# Mutating a nanobody against a Rhizobium MurR/RpiR family transcriptional regulator

Target sequence: MVRAQSRLCAPKDLEAFRQMIATRLLVFPDRSERVARLALDRPEAIAFGTLQSVARECAVANTTVFRAAQAAGFDGFADFRMMFIRHVRSRHKEK

Starting nanobody (VHH): QVQLQESGGGLVQPGGSLRLSCAASGTSSRLLFVGWYRQAPGKERELVASIIRNGRTYYAESVEGRFTISRDNVKNTLYLQMNSLKPEDTAMYYCRDFLGYSWGQGTQVTVSS

The predicted pose of the binder on its target:
């Protein structure tokens, strides 16, 4: 087995994101938990939001939102947000 | 901030049934992303069943069709109905918020003749 699934690999979609949290492959310490909870509860808030709007809603610093995106395996908020944008789009498309 | 207390474990014969309960104190919103986990001797904890905000559930393949997770947000209680129990279901069972870090004492389920 050469290729390993690390806890640093970003989830491919919201279902994987949720399952990785449930199985403890992703953990969100301290205030970054609030960002993860918003993302689970209202993914549209991430998809249609900005770093600043998400930080405001979670009552955390902007850097905490950035750190939460990194903890989920993304380079930053824009890449993290893209997973949620794809989720919203897939709900309008039959596969 | 949320405290979870498991109960309802015990000793049962193969084929028997048990209903586990998980009482939450604090805020009722803590039961929105919750699950049951188990740990058998010498093994890692594994997710057994979970339920999310909209009521969608997940079951591990080894328990699907035999176990049912349910939630009562009025009583702030999570349940796991376990039917057709097998010796391999023997484990300490825990309930947990997906994003929480603390584990309770658990409740022991032992399935043996």
């Amino acid at each position: 087995m050469v290729r390993a699934q690390s806890r640093l690999c970003a989830p491919k979609d919201l279902e994987a994101f949720r399952q990785m949290i449930a199985t403890r492959l992703l953990v969100f310490p301290d205030r970054s938990e609030r960002v993860a909870r918003l993302a689970l509860d209202r993914p549209e808030a991430i998809a249609f939001g900005t770093l600043q709007s998400v930080a405001r809603e979670c009552a955390v610093a902007n850097t905490t939102v950035f750190r939460a995106a990194q903890a989920a395996g993304f380079d930053g908020f824009a890449d993290f947000r893209m997973m949620f944008i794809r989720h919203v789009r897939s709900r309008h498309k039959e596969k | 901030q949320v405290q979870l207390q498991e109960s309802g474990g015990g000793l049962v014969q193969p084929g028997g049934s048990l209903r586990l309960s998980c009482a939450a104190s604090g805020t009722s919103s803590r039961l929105l992303f919750v699950g049951w986990y188990r740990q058998a001797p010498g093994k890692e904890r594994e997710l057994v069943a979970s339920i999310i905000r909209n009521g969608r559930t997940y079951y591990a393949e080894s328990v699907e069709g035999r176990f049912t997770i349910s939630r009562d947000n009025v009583k702030n209680t999570l349940y796991l109905q376990m039917n057709s129990l097998k010796p391999e279901d023997t484990a300490m069972y825990y309930c947990r918020d997906f994003l929480g870090y603390s584990w309770g004492q658990g409740t022991q389920v032992t399935v043996s003749s």

The site on the regulator was largely helical, with nonpolar Ile21, Ala22, Ala36 and Leu40 among charged Glu15, Arg18, Glu33, Arg37 and Asp41. Numbering is sequential along each chain, not by an antibody scheme. All structures and binding effects here were computed, not measured. Each mutant was built from and compared with the best design so far.

## p.Gly100Arg

The annotation for p.Gly100Arg was strongly affinity-reducing, as predicted. CDR3 Gly100 had made no steady contact, and the mutant could not be placed reliably, so contacts did not explain the loss.

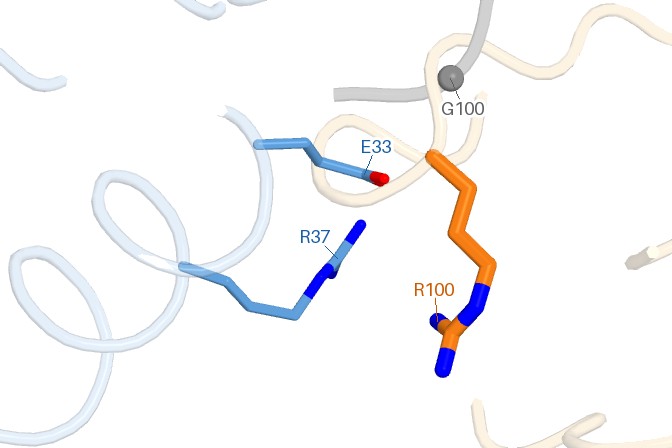
p.Gly100Arg on the earlier pose near target Glu33 and Arg37, with the old side chain gray, the new orange and target residues blue. Here and below, any dashes link polar atoms that lie close in one sampled model; a bond that most other predictions lack is treated as absent in the text.

## p.Asp97Asn + p.Leu99Ala

Predicted engagement by this mutant waned sharply, leaving no reliable pose. In CDR3, Asp97 had formed a salt bridge with target Arg37, while Leu99 lay against target Ile21, Ala36, Arg37 and Leu40. Losing either charge or nonpolar bulk could have been responsible.

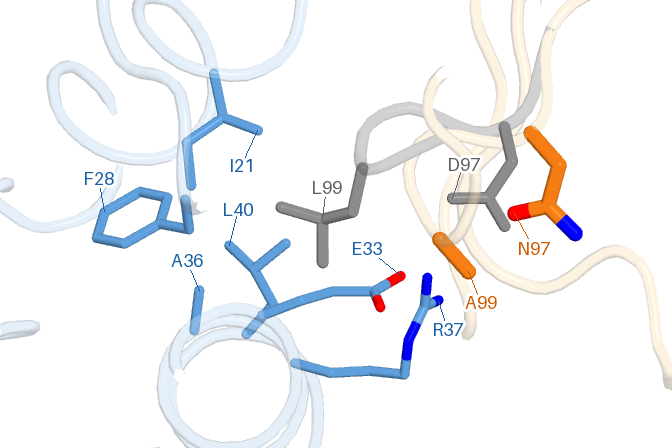
p.Asp97Asn + p.Leu99Ala on the earlier pose, with target Ile21, Arg37 and Leu40.

## p.Phe98Ser

The computed verdict on p.Phe98Ser was a severely impaired binder, with no settled pose. CDR3 Phe98 had covered target Ala22, and a small polar serine probably could not replace that nonpolar surface.

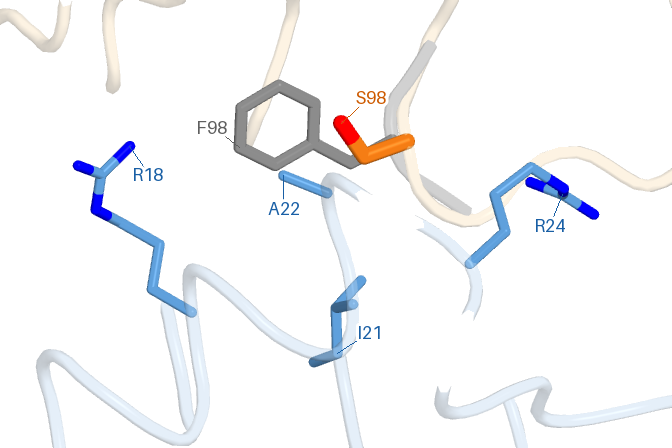
p.Phe98Ser with target Ile21, Ala22 and Arg24.

## p.Phe98Trp + p.Leu99Tyr

Modelled binding worsened greatly with this pair, and the pose became uncertain. Both larger side chains may have fitted poorly where their predecessors met target Ala22 and the patch around Leu40.

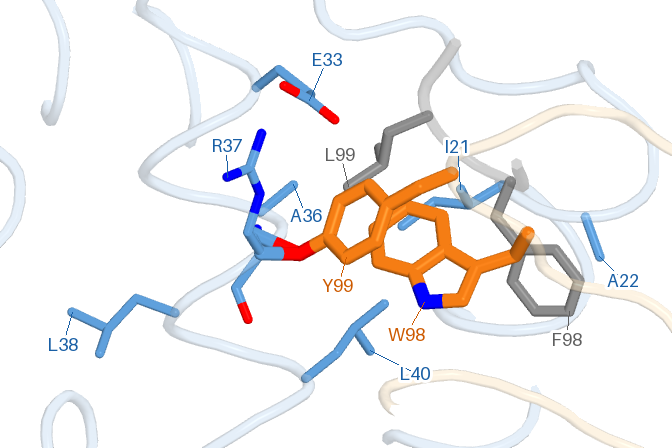
p.Phe98Trp + p.Leu99Tyr with target Ala22, Ala36 and Leu40.

## p.Phe33Leu + p.Tyr58Phe + p.Phe98Arg + p.Tyr101Ser

With these mutations, predicted affinity fell steeply and no dependable pose emerged. CDR1 Phe33 had touched target Leu40, CDR2 Tyr58 had grazed target Gln19, and Phe98 had covered target Ala22. CDR3 Tyr101 had met target Pro29 and hydrogen-bonded to the neighboring Phe28 backbone. Several rings vanished together, so blame could not be assigned.

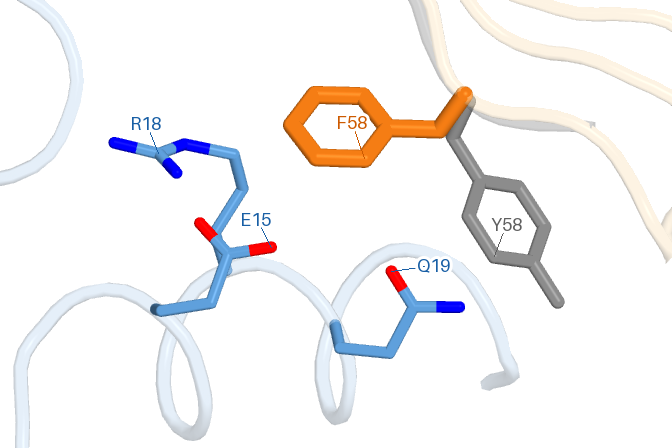
p.Tyr58Phe on the earlier pose, with target Glu15, Arg18 and Gln19.

## p.Phe33Leu + p.Leu99Trp

Engineered into the best design so far, these mutations greatly loosened predicted binding, and placement was unreliable. Both original residues had touched target Leu40, so shrinking one and enlarging the other may have spoiled a shared fit.

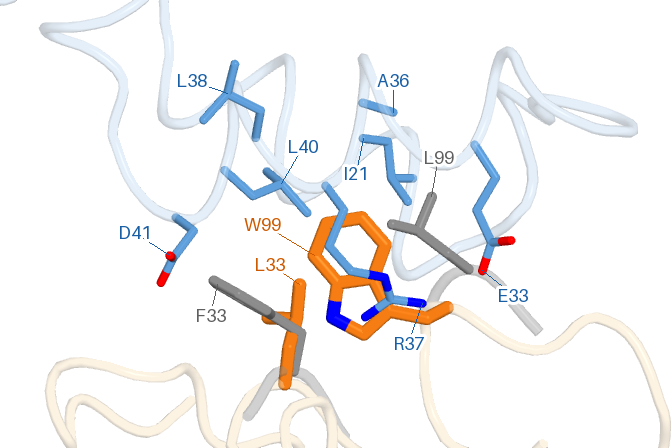
p.Phe33Leu + p.Leu99Trp on the earlier pose, with target Ile21, Ala36 and Leu40.

## p.Arg53Asn + p.Arg96Trp

This pair was annotated as strongly affinity-reducing in the model, without a credible pose. CDR3 Arg96 had sat near the like-charged target Arg24. Any relief there may have been outweighed by tryptophan's bulk or by losing the salt bridge from CDR2 Arg53 to target Asp41.

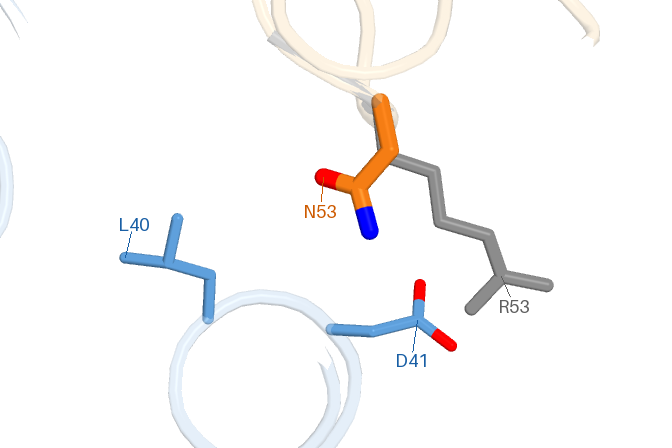
p.Arg53Asn on the earlier pose, with target Leu40 and Asp41.

## p.Asp97Glu

Predicted engagement by p.Asp97Glu intensified, and the mutation was carried forward. Glutamate kept the salt bridge to target Arg37, perhaps at a better reach, despite approaching the like-charged target Glu33. Binder Ile52 gained contact with target Leu40, while Tyr101 left target Pro29.

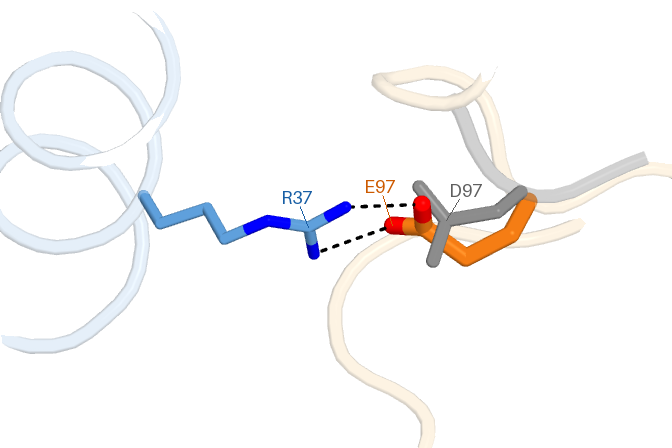
p.Asp97Glu with target Arg37.

## p.Arg56Met + p.Glu97Thr

The predicted verdict on this mutant was a badly impaired binder, with no clear pose. Methionine removed a CDR2 charge near target Arg18, but threonine removed the acid paired with target Arg37, plausibly the costlier change.

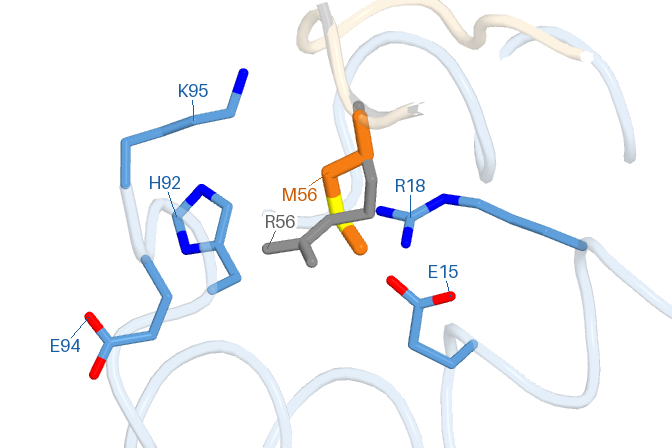
p.Arg56Met on the earlier pose, with target Glu15 and Arg18.

## p.Leu32Ile + p.Phe33Tyr

Computed binding worsened markedly with this CDR1 pair, and no pose was trustworthy. Leu32 had rested on target Arg37, Leu40 and Asp41, and Phe33 on target Arg18, Ile21, Ala22 and Leu40. Such close packing may have left little room for altered branching or an added hydroxyl.

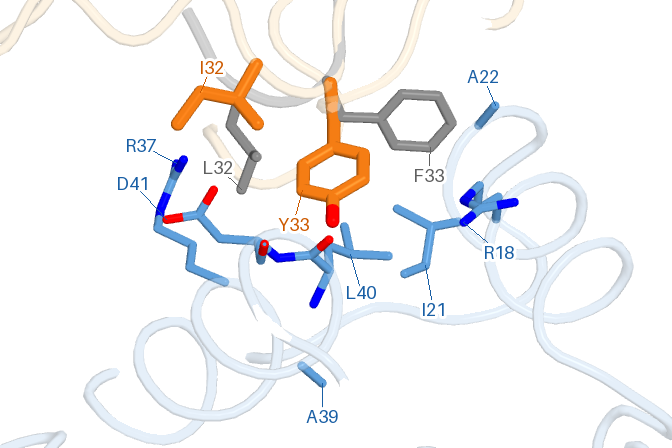
p.Leu32Ile + p.Phe33Tyr on the earlier pose, with target Ile21, Arg37 and Leu40.

## p.Leu32Phe + p.Phe33Arg

With these mutations, expected affinity fell heavily and the complex lacked a reliable arrangement. Arginine would have brought charge onto nonpolar target Ile21 and Leu40, near positive Arg18, while phenylalanine might have crowded target Arg37.

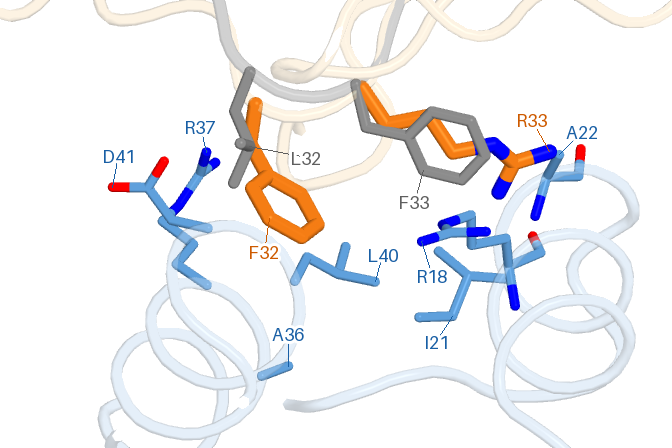
p.Leu32Phe + p.Phe33Arg on the earlier pose, with target Arg18, Arg37 and Leu40.

## p.Phe98Tyr + p.Leu99Lys

Introduced together, these mutations greatly loosened modelled binding and left the pose undetermined. Both added polarity where the binder had covered target Ile21, Ala22 and Leu40, and burying a lysine charge would probably have been costly.

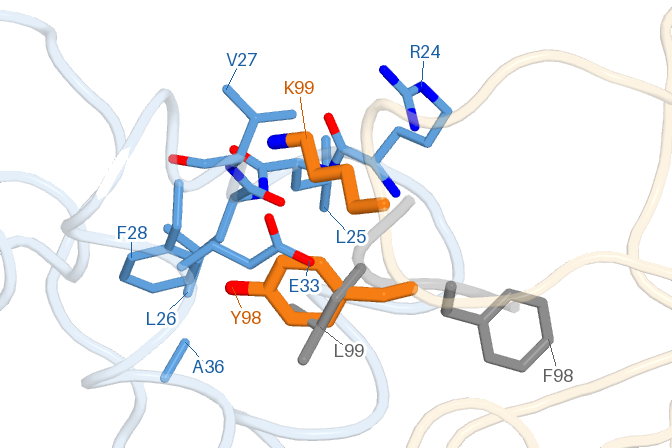
p.Phe98Tyr + p.Leu99Lys on the earlier pose, with target Arg24, Glu33 and Ala36.

## p.Ile52Leu + p.Arg56His

The predicted annotation for this CDR2 pair was affinity-enhancing, and both mutations were kept. His56 lay against target Arg18, where arginine had set like charges together, so reduced repulsion was a plausible contributor. Leu52 still touched target Arg18 but no longer Leu40, and Tyr101 lost its hydrogen bond to target Phe28.

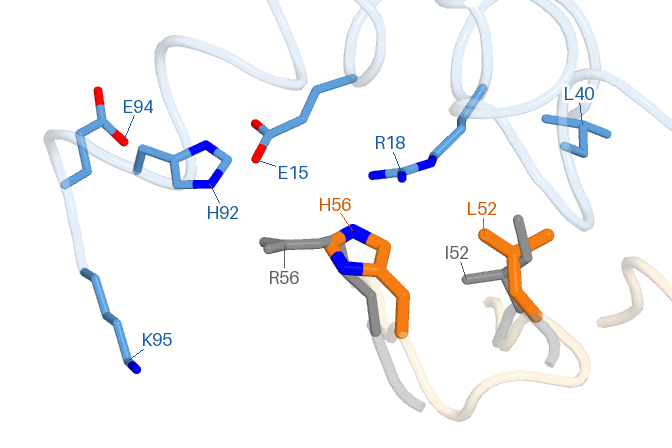
p.Ile52Leu + p.Arg56His with target Glu15, Arg18 and Leu40.

## p.Leu52Asp + p.Glu97Arg

Computed engagement by this mutant waned drastically, with no convincing pose. Aspartate replaced the nonpolar contact with target Arg18, and reversing the charge at binder position 97 would have turned attraction to target Arg37 into repulsion.

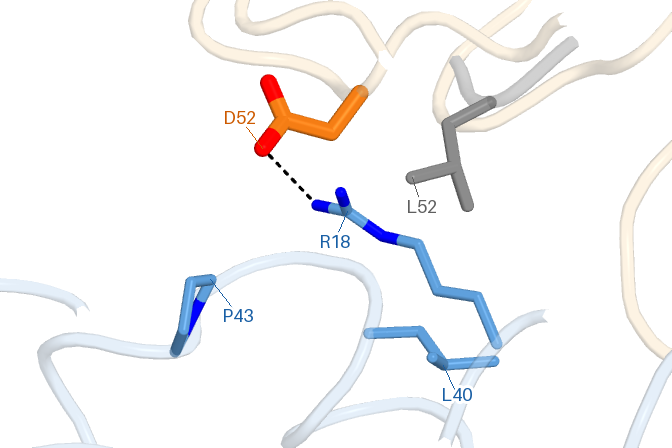
p.Leu52Asp with target Arg18 and Leu40.

## p.Leu32Tyr + p.Arg53Ile + p.His56Arg + p.Leu99Gly

The modelled verdict was a greatly impaired binder that could not be positioned with confidence. The mutations enlarged a residue touching target Arg37 and Asp41, removed the partner of target Asp41, restored positive charge near target Arg18 and stripped the side chain covering target Ile21. Any could have contributed.

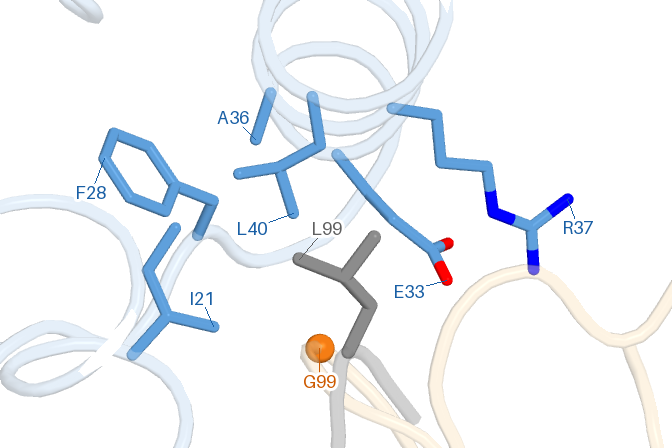
p.Leu99Gly with target Ile21, Ala36 and Leu40.

## p.His56Arg + p.Leu99Phe

Predicted binding worsened greatly with this pair, although a pose was obtained. Phe99 met the same target residues as leucine: Ile21, Glu33, Ala36, Arg37 and Leu40. Arg56 again faced target Arg18, making repulsion a suspect, although earlier designs had tolerated it.

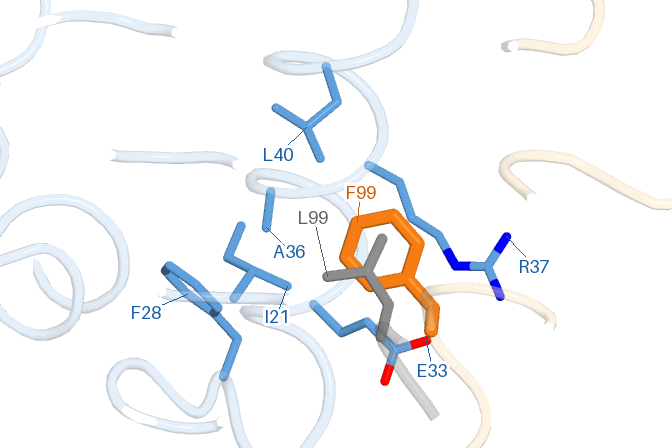
p.Leu99Phe with target Ile21, Ala36, Arg37 and Leu40.

## p.Phe33Leu + p.Leu52Phe

With these mutations, computed affinity fell sharply and no firm pose remained. Both original residues had touched target Arg18. A ring added at binder position 52 apparently could not replace the one removed from target Ile21, Ala22 and Leu40, or itself fitted badly.

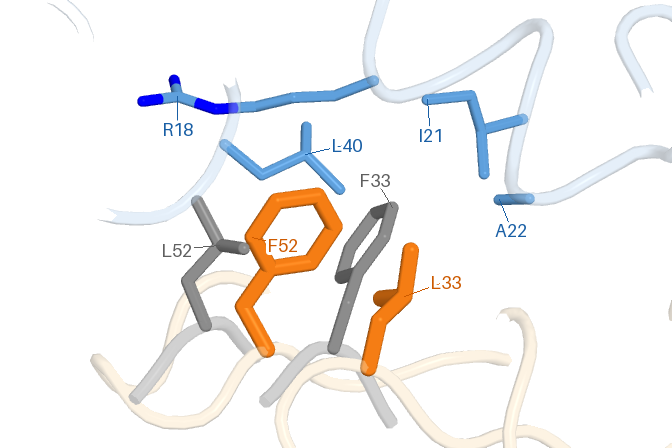
p.Phe33Leu + p.Leu52Phe with target Arg18, Ile21 and Leu40.

## p.Tyr58Trp + p.Leu99Phe

Engineered into the best design so far, this pair tightened predicted binding and was retained. Trp58 kept tyrosine's contact with target Gln19 and extended to Glu15, while Phe99 preserved leucine's contacts. His56 gained a hydrogen bond to target Glu15, and Leu52 reached target Leu40. Phe99 was thus tolerated here, pointing toward Arg56 in the earlier loss, though neither new residue could be credited alone.

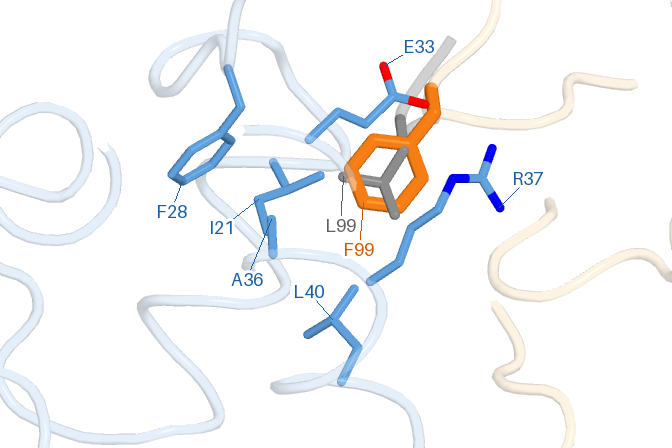
p.Leu99Phe with target Ile21, Glu33, Ala36 and Leu40.

## p.Arg30Gly + p.Asn54Lys + p.Arg96Lys + p.Gly100Arg

This combination was annotated as affinity-enhancing in the model and was kept. CDR1 position 30 made no steady contact before or after. In CDR2, Asn54 had only brushed target Leu40, whereas Lys54 lay against target Asp41 and hydrogen-bonded to its backbone, despite nearby target Arg42. Lys96 avoided arginine's close approach to target Arg24.

Gly100's backbone had by then formed a hydrogen bond with target Arg24. Arg100 instead made a salt bridge with target Glu33, near the like-charged Arg37. Since p.Gly100Arg alone had greatly weakened the starting design's predicted binding, its effect apparently depended on the surrounding residues.

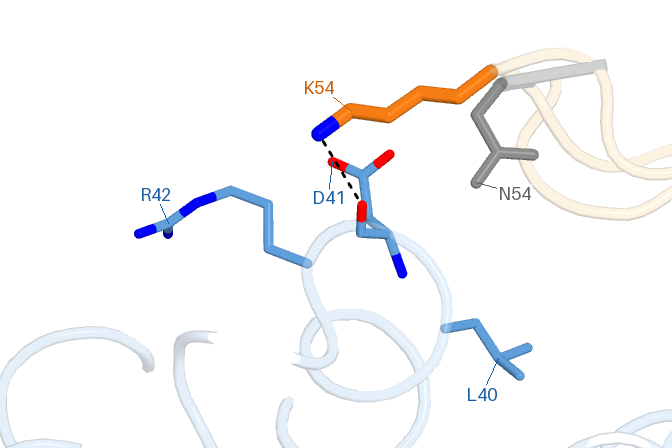
p.Asn54Lys with target Leu40, Asp41 and Arg42.

## What the predictions favor

The last mutant was the best overall, with a confidently modelled interface and much stronger predicted binding than the start.

Final sequence: QVQLQESGGGLVQPGGSLRLSCAASGTSSGLLFVGWYRQAPGKERELVASILRKGHTWYAESVEGRFTISRDNVKNTLYLQMNSLKPEDTAMYYCKEFFRYSWGQGTQVTVSS

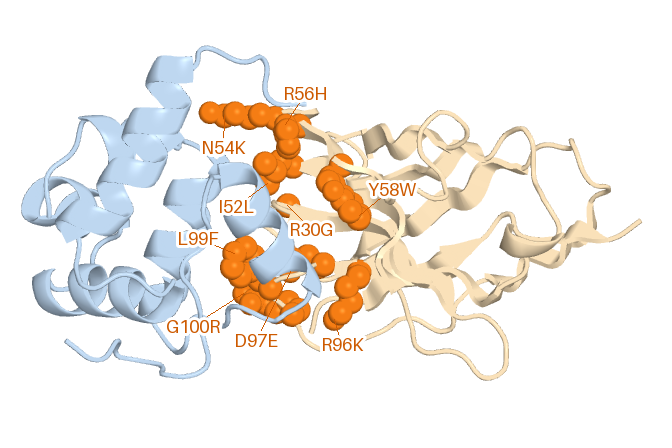
The final complex, with the target pale blue, the binder pale orange and side chains differing from the start as orange spheres.

The predictions favored nonpolar cover for target Ile21, Ala22, Ala36 and Leu40, supplied by binder Phe33, Phe98 and leucine or phenylalanine at 99, flanked by Leu32 and Leu52. Every mutant altering binder position 32, 33 or 98 fared much worse, although only p.Phe98Ser was tested alone.

Around this core, they favored complementary charges: an acid at binder position 97, preferably glutamate, for target Arg37, and Arg53 for target Asp41. Binder His56 and Trp58 suited target Glu15, Arg18 and Gln19. Lys54 by target Asp41 and Arg100 by target Glu33 succeeded only as part of a combination.

The predictions argued against losing the acid at 97, restoring arginine at 56 opposite target Arg18, and putting tiny, polar, charged or oversized side chains into the nonpolar core.